Engineer: What surface does this nanobody cover on its target, a Badnavirus polyprotein sequence that may be a single domain?

Target: MEPVPSSPTGGRGAGEVSTPQLSGDSHSFNQIYDNLLQQRKDALTHGRLTLATERAISAQLYHIEEQTARKALRALQDLQGILHSKLDHLAASATRDNWASDRLPAARQDSATLDHHVSVIDAIIERAVQP

Starting nanobody: QVQLVESGGRLVQTGGSLRLSCAASGDTSSIKSMGWFRQAPGKEREFVAAIFWKTGNAYYADSVAGRFTISRDNAKNTVALQMNSLKPEDTAIYYCAAYLRSGSGGAQYYWGQGTQVTVSS

Predicted starting complex, target first:
């Protein structure tokens, strides 16, 4: 297999899966993740995807997913609290205030979007801690 | 796949202003929101501001409300963070992030590389 591209990854010869460098750079995580997906797809298309290679790629994908999720969770939960608080204020005002009533559906939509994203993050982390 | 590139971080004095920019490229049609997060040395990454694509609504952490403004350039997939009345406590690496709709075929959540903001006394 080709070495995993983008800086700071180390190169390897054909038939090996490169170990990504995961130190500190969230942008690198995006590129490493997408490169691993492409690597798996290319190997499958060309009939080169062994079970050992697929397992190695999947393990690295799961590790990156977990690391990315843990970095985001606390901050997304803070945003979630902000949206819930804004919803409470709008809902309490909506029966007496057309400005609040007009804005409540959009605020509910934003909160639902974020709640879904947090639930995906929670599921990723929960998967990683299962025995 | 989505790439995020931040720019605009630099050294400024207390009370000063600074504008950060984040450009999204690649398969951006699945983006549902973008935001700014920050991380000071030895601390966890914290939420700063977010804007939701469909509604146009913006939300802020209490620590920056009234001082920071997030905005979106509708003609571009770019968000900006205008930071006014800067304090030493605002010193951090500022990260752009994008949240994508499930089923987009890539990662659910993308981070930029970060841009350093340093506020001197």
């Amino acid at each position: 297999m080709e070495p995993v591209p983008s800086s700071p990854t180390g190169g390897r010869g054909a038939g090996e899966v490169s170990t990504p460098q995961l130190s500190g750079d969230s942008h690198s995580f995006n590129q490493i993740y997408d490169n691993l997906l492409q690597q798996r797809k290319d190997a499958l298309t060309h009939g080169r995807l062994t079970l050992a290679t697929e397992r190695a790629i999947s393990a690295q994908l799961y590790h990156i997913e977990e690391q990315t999720a843990r970095k985001a969770l606390r901050a997304l939960q803070d945003l979630q609290g902000i949206l819930h608080s804004k919803l409470d204020h709008l809902a309490a005002s909506a029966t007496r205030d057309n400005w609040a009533s007009d804005r409540l559906p959009a605020a509910r939509q934003d909160s639902a979007t974020l709640d879904h994203h947090v639930s995906v993050i929670d599921a990723i982390i929960e998967r990683a801690v299962q025995p | 796949q989505v790439q995020l590139v931040e720019s605009g971080g630099r050294l400024v004095q207390t009370g000063g202003s600074l504008r950060l920019s984040c450009a999204a490229s690649g398969d951006t049609s699945s983006i549902k929101s973008m935001g700014w997060f920050r991380q000071a040395p030895g601390k966890e990454r914290e939420f700063v501001a977010a804007i939701f694509w469909k509604t146009g609504n913006a939300y802020y952490a209490d620590s920056v409300a009234g001082r920071f403004t997030i905005s979106r350039d509708n003609a571009k997939n770019t968000v900006a963070l205008q930071m006014n009345s800067l304090k030493p406590e605002d010193t951090a690496i500022y990260y752009c992030a994008a949240y994508l709709r499930s089923g987009s075929g890539g990662a659910q959540y993308y981070w930029g590389q970060g841009t350093q903001v340093t506020v001197s006394s």

Analyst: A face built from helices, with hydrophobic side chains bordered by polar and charged ones. Residues are numbered sequentially along each chain, without an antibody scheme. Every structure and outcome here is a computed prediction, and no binding has been measured.

Engineer: The first round changes Leu100 to Val and Ala107 to Tyr in the binder's CDR3. What happens?

Analyst: The pair is predicted to be neutral, so the start remains the reference. Leu100 only grazes target His117, and valine makes no lasting contact. Binder position 107 trades target Tyr33 for His116, while binder Gln108 loses target Val120.

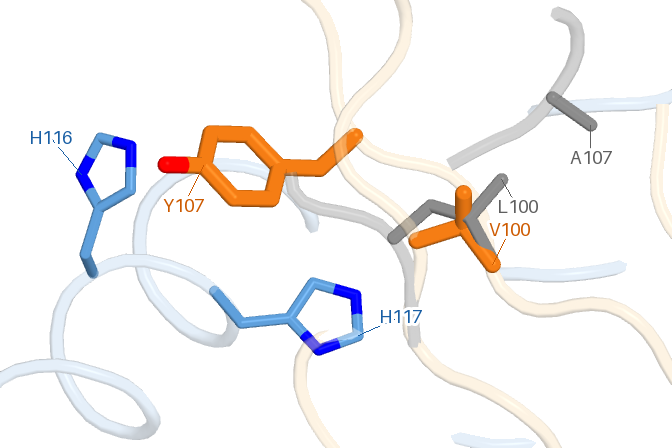
Ala107 to Tyr and Leu100 to Val near target His116 and His117, with the old binder overlaid on the new pose, old side chains gray, new ones orange and target residues blue. These views use one predicted model apiece and draw its polar contacts as dashes; a bond that most other predictions lack is treated as absent in the text.

Engineer: What about Phe52 to Tyr with Asn57 to Thr, in CDR2?

Analyst: That variant is predicted to bind far worse, and is dropped. Phe52 lies against target Leu83, Asp110, Thr113 and Leu114, and Asn57 hydrogen-bonds to that aspartate. No reliable pose emerges. A buried hydroxyl or a shortened hydrogen-bond donor could be responsible.

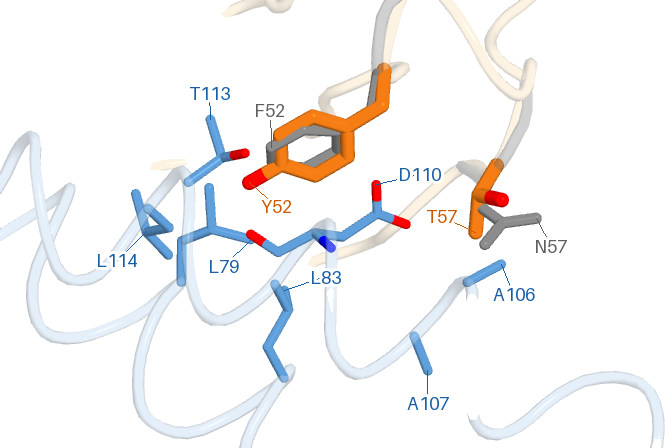
Phe52 to Tyr and Asn57 to Thr, overlaid on the earlier pose near target Leu83, Asp110 and Leu114.

Engineer: And Thr55 to Met in CDR2, with Tyr99 to Met in CDR3?

Analyst: Together they are predicted to be strongly deleterious. Thr55 fits against target Ala106, Gln109 and Asp110, hydrogen-bonding to the last, while Tyr99 touches target Leu76 and His117. The methionines supply neither hydroxyl nor ring, but with the pose uncertain, neither can be singled out.

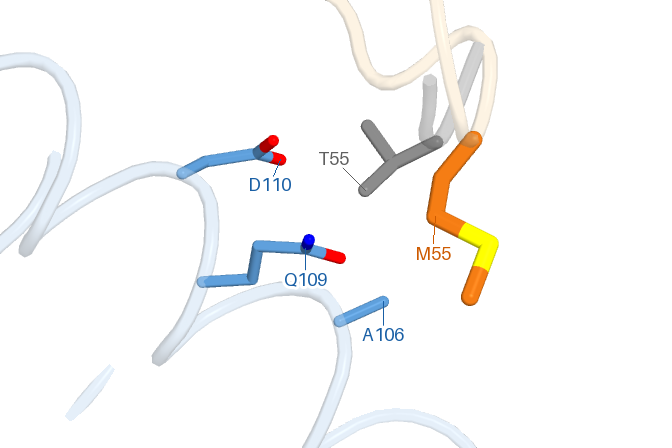
Thr55 to Met, overlaid on the earlier pose near target Ala106, Gln109 and Asp110.

Engineer: How does Tyr59 to Gly fare, in CDR2?

Analyst: It is a much poorer predicted binder. Tyr59 rests on target Leu83 and Lys86 and hydrogen-bonds to target Asp110. Glycine removes both ring and hydroxyl, which probably explains why the binder cannot be placed reliably.

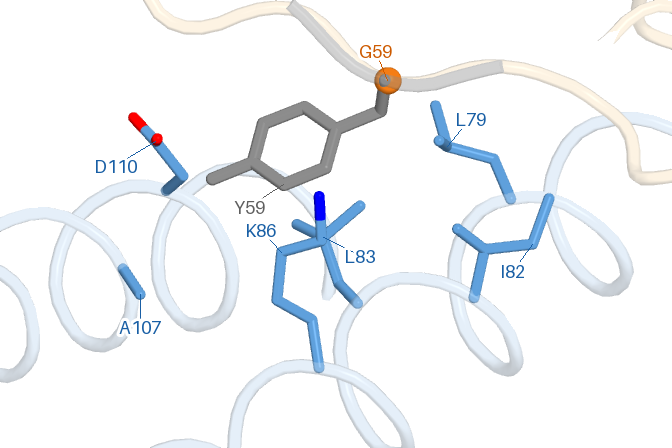
Tyr59 to Gly, overlaid on the earlier pose near target Leu83, Lys86 and Asp110.

Engineer: Suppose the only edit is Thr55 to Arg.

Analyst: It is predicted to bind far worse. Arginine might be expected to pair with target Asp110, but of threonine's partners it keeps only Ala106. The pose shifts: binder Tyr99 leaves target Leu76, and binder Gln108 swaps target Val120 for Tyr33. The site seems to need a short donor.

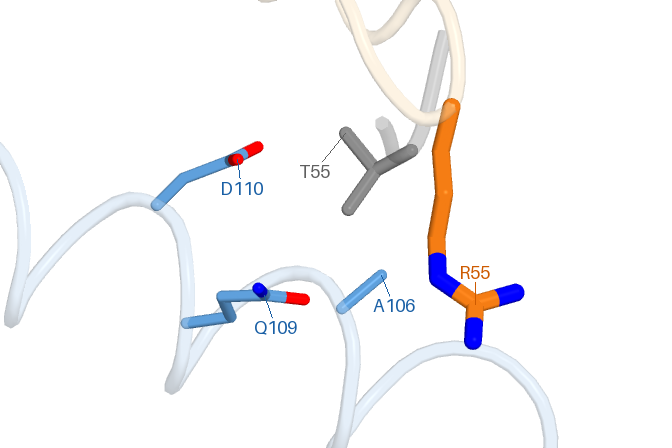
Thr55 to Arg near target Ala106, Gln109 and Asp110.

Engineer: Then Thr55 to Tyr, with Tyr109 to Asn in CDR3?

Analyst: The predicted effect is strongly deleterious, and the start is still the reference. Binder Tyr109 had covered target Thr68 and Ala72, and the variant has no dependable pose. Bulk at 55 is a plausible cause, given the arginine result, though asparagine may contribute.

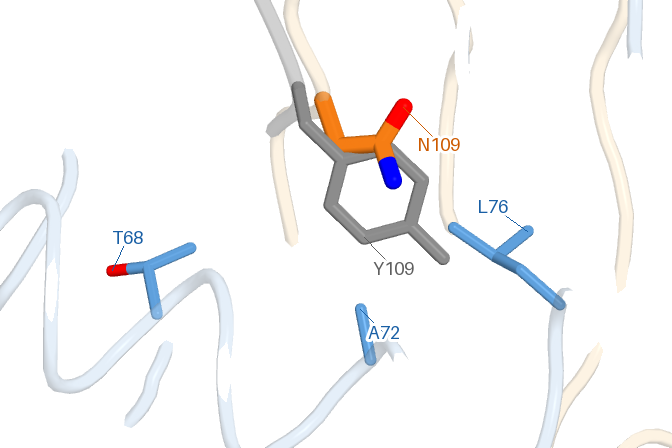
Tyr109 to Asn, overlaid on the earlier pose near target Thr68, Ala72 and Leu76.

Engineer: What of Tyr109 to Thr and Tyr110 to Arg, both in CDR3?

Analyst: This pair is predicted to be beneficial and becomes the reference. Binder Thr109 gives up target Thr68 and Ala72 and hydrogen-bonds to His117. Binder Arg110 keeps tyrosine's contact with target Asn30 and adds a salt bridge to Asp34. Either polar interaction could account for the gain.

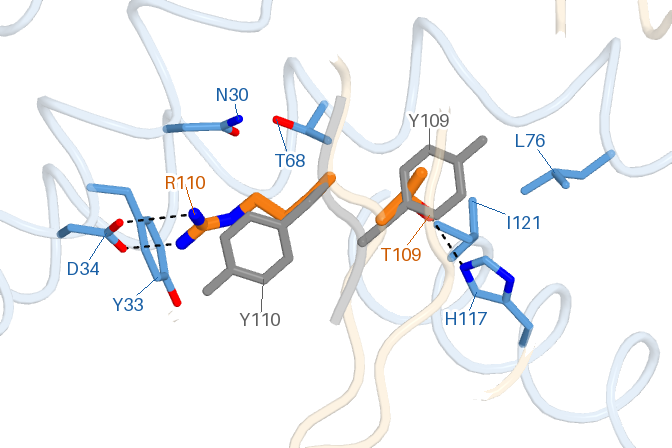
Tyr109 to Thr and Tyr110 to Arg near target Asn30, Asp34, Thr68 and His117.

Engineer: On that reference, what do Thr55 to Ser and Tyr99 to Trp do?

Analyst: They are predicted to be neutral and are not kept. Serine retains the hydrogen bond to target Asp110 but loses threonine's packing. Tyr99 now touches just target His117, whereas tryptophan also reaches Leu76 and Leu79. A loss and a gain may cancel.

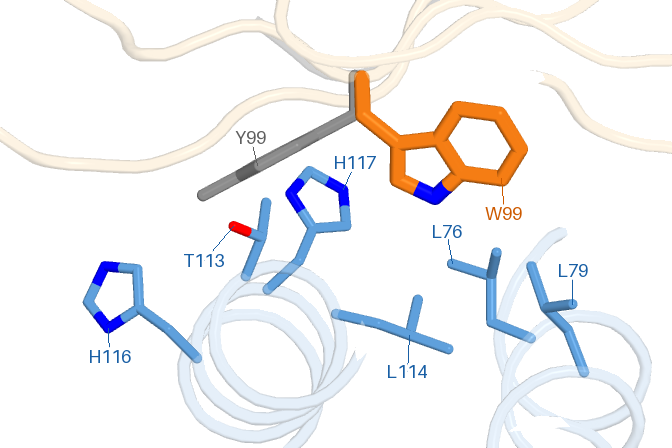
Tyr99 to Trp near target Leu76, Leu79 and His117.

Engineer: How about Asn57 to Tyr?

Analyst: That gives a far poorer predicted binder. Asparagine hydrogen-bonds to target Asp110, and with tyrosine no credible pose is found. The ring probably puts its hydroxyl too far out to substitute.

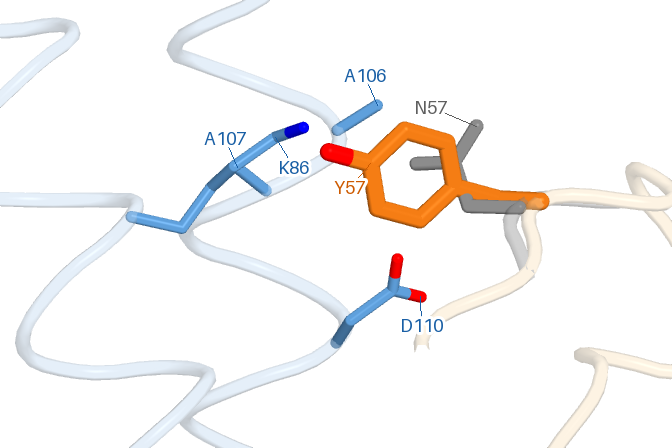
Asn57 to Tyr, overlaid on the earlier pose near target Lys86, Ala106 and Asp110.

Engineer: And Tyr99 to Arg?

Analyst: Binding is predicted to be much worse. A flexible, charged chain replaces the ring against target His117, and the placement becomes uncertain. Charge may be unwelcome so near the target's leucines.

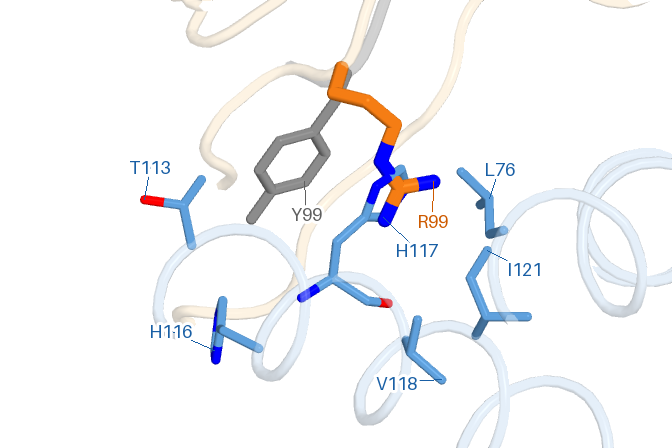
Tyr99 to Arg, overlaid on the earlier pose near target Leu76, Thr113 and His117.

Engineer: What does Thr109 to Ser do in CDR3?

Analyst: It is predicted to bind better and becomes the reference. Serine loses the hydrogen bond to target His117, merely brushing it and Thr68, so its own contacts don't explain the gain. Elsewhere, binder Lys32 meets target Thr113 and binder Ala107 meets target Tyr33. Perhaps a smaller side chain lets the loops settle.

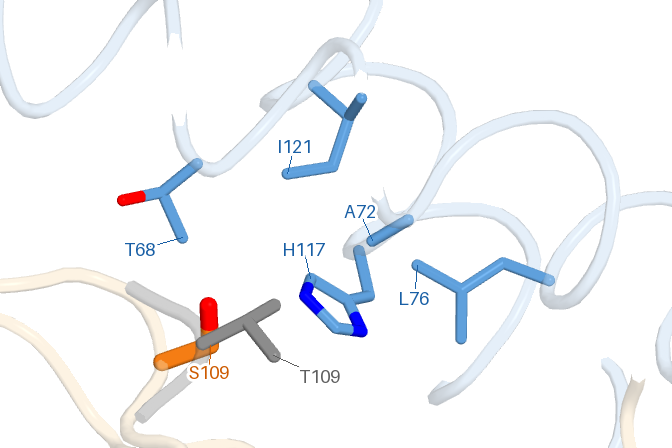
Thr109 to Ser near target Thr68, Ala72 and His117.

Engineer: Now Asn57 to His?

Analyst: The edit is predicted to be strongly deleterious. Asparagine's hydrogen bond to target Asp110 gives way to glancing contact with Arg103, Ala106 and Asp110. Binder Ser109 gains a hydrogen bond to target His117, but binder Gln1 loses target Leu37. Asparagine's particular geometry appears to matter.

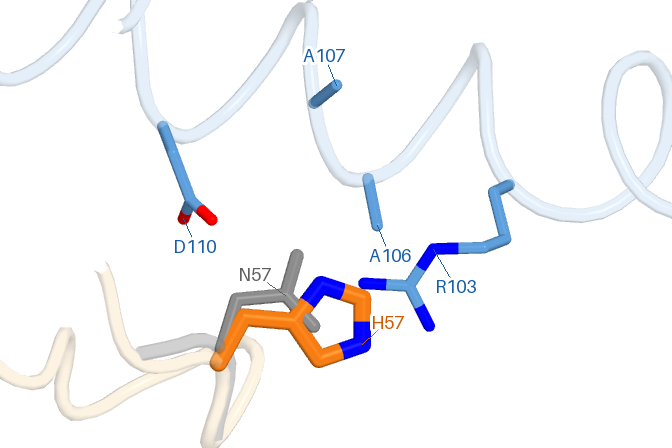
Asn57 to His near target Arg103, Ala106 and Asp110.

Engineer: What follows from Ser109 to Tyr?

Analyst: A poorer predicted binder, so serine stays. Tyrosine packs against target Ala72 and Ile121, more contact than serine makes, but binder Tyr99 loses target Thr113. Bulk here may disturb the rest of CDR3.

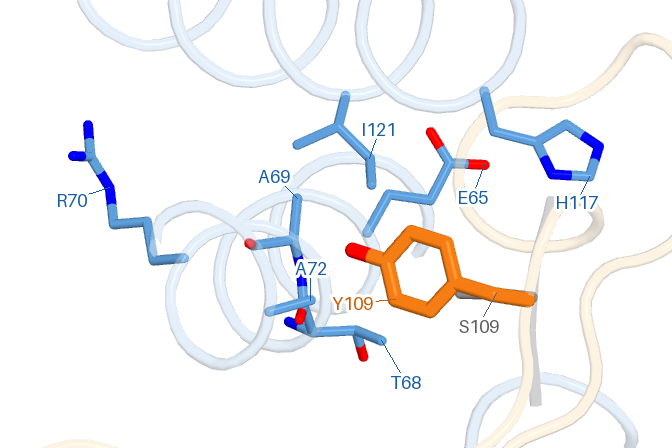
Ser109 to Tyr near target Thr68, Ala72, His117 and Ile121.

Engineer: And Lys54 to Arg with Tyr59 to Ser, in CDR2?

Analyst: The pair is predicted to bind far worse. Lys54 had leaned on target Gln109, and Tyr59 on target Leu83, Lys86 and Asp110. No trustworthy pose results. Losing the ring is the likelier cause, given the glycine variant, but the arginine is never tested alone.

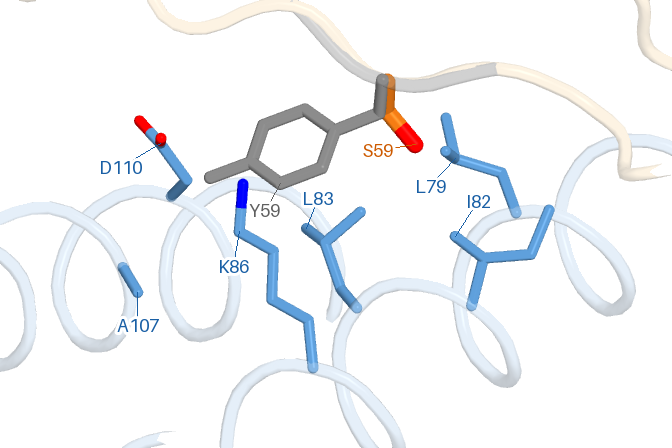
Tyr59 to Ser, overlaid on the earlier pose near target Leu83, Lys86 and Asp110.

Engineer: What about Phe52 to Trp?

Analyst: It too is a much poorer predicted binder. Tryptophan keeps target Leu83, Asp110 and Leu114, and exchanges Thr113 for Leu79. Binder Lys32 also loses target Thr113, and binder Lys54 and Thr55 lose target Gln109. The larger ring seems to push its neighbours away.

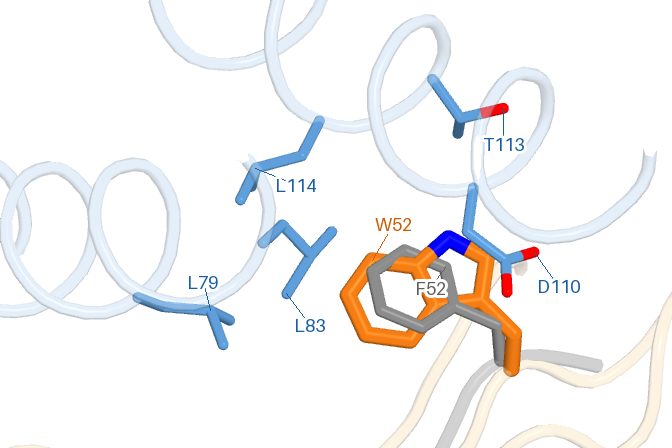
Phe52 to Trp near target Leu79, Leu83, Thr113 and Leu114.

Engineer: How does Tyr99 to Asn compare?

Analyst: It is predicted to be strongly deleterious. Tyr99 spans target Thr113 and His117 in this reference, and asparagine yields no reliable pose. Only tryptophan has been tolerated here, in a paired edit, which suggests a need for an aromatic ring.

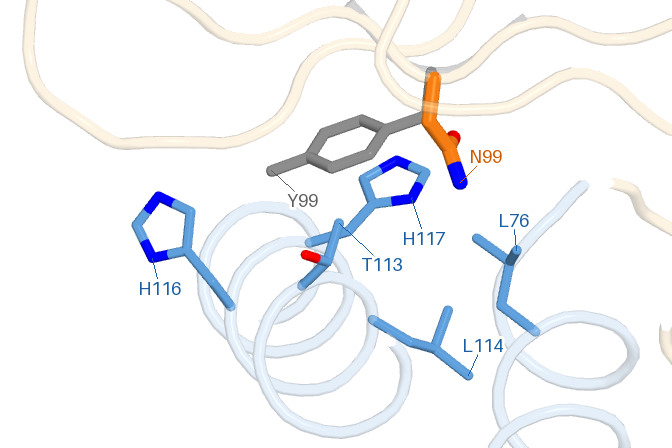
Tyr99 to Asn, overlaid on the earlier pose near target Leu76, Thr113 and His117.

Engineer: And Thr55 to Ser with Arg110 to Tyr?

Analyst: That variant is predicted to bind worse and is dropped. Serine again keeps only the hydrogen bond to target Asp110. Tyrosine loses arginine's hold on target Asn30 and Asp34, the pose shifts, and binder Gln1 leaves target Leu37. The missing salt bridge is a likely cause, though serine may share the cost.

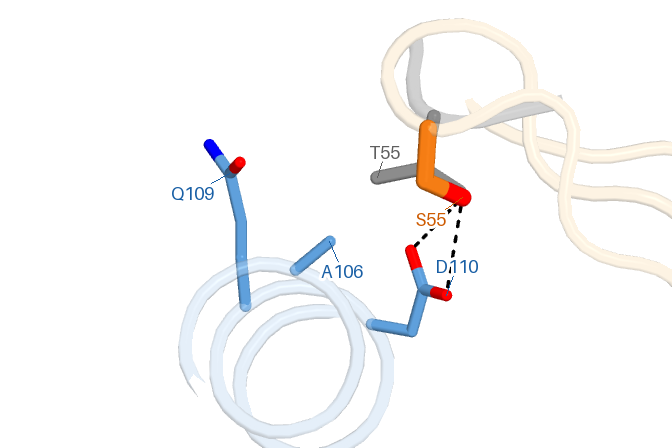
Thr55 to Ser near target Ala106, Gln109 and Asp110.

Engineer: Which design comes out best?

Analyst: The one carrying Tyr109 to Ser and Tyr110 to Arg. It is predicted to bind far better than the start, with a confidently modelled interface.

Final nanobody: QVQLVESGGRLVQTGGSLRLSCAASGDTSSIKSMGWFRQAPGKEREFVAAIFWKTGNAYYADSVAGRFTISRDNAKNTVALQMNSLKPEDTAIYYCAAYLRSGSGGAQSRWGQGTQVTVSS

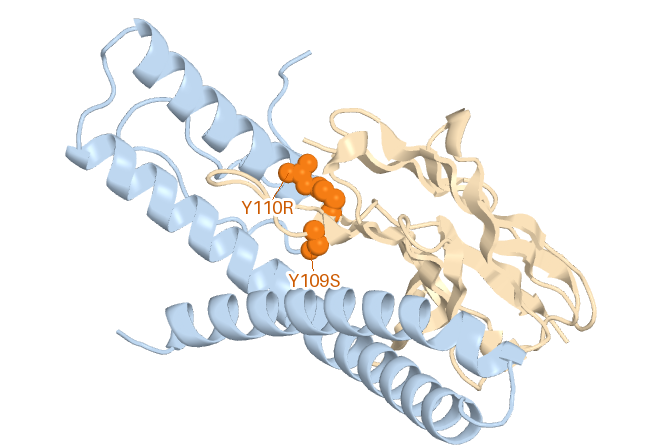
The final complex, with the target pale blue, the binder pale orange and side chains that differ from the start as orange spheres.

Engineer: So what does this target want from a binder?

Analyst: The predictions favor a closely fitted CDR2: Phe52 on target Leu83 and Leu114, with Thr55, Asn57 and Tyr59 hydrogen-bonding to target Asp110. The binder's framework residues Phe37 and Phe47, never edited, cover the hydrophobic strip from target Ala75 to Ile82. In CDR3, they favor an aromatic at 99, a small serine at 109 and probably arginine at 110, facing target Asp34. They disfavor larger side chains at binder positions 52, 55, 57 and 109, and losing the rings at 59 and 99.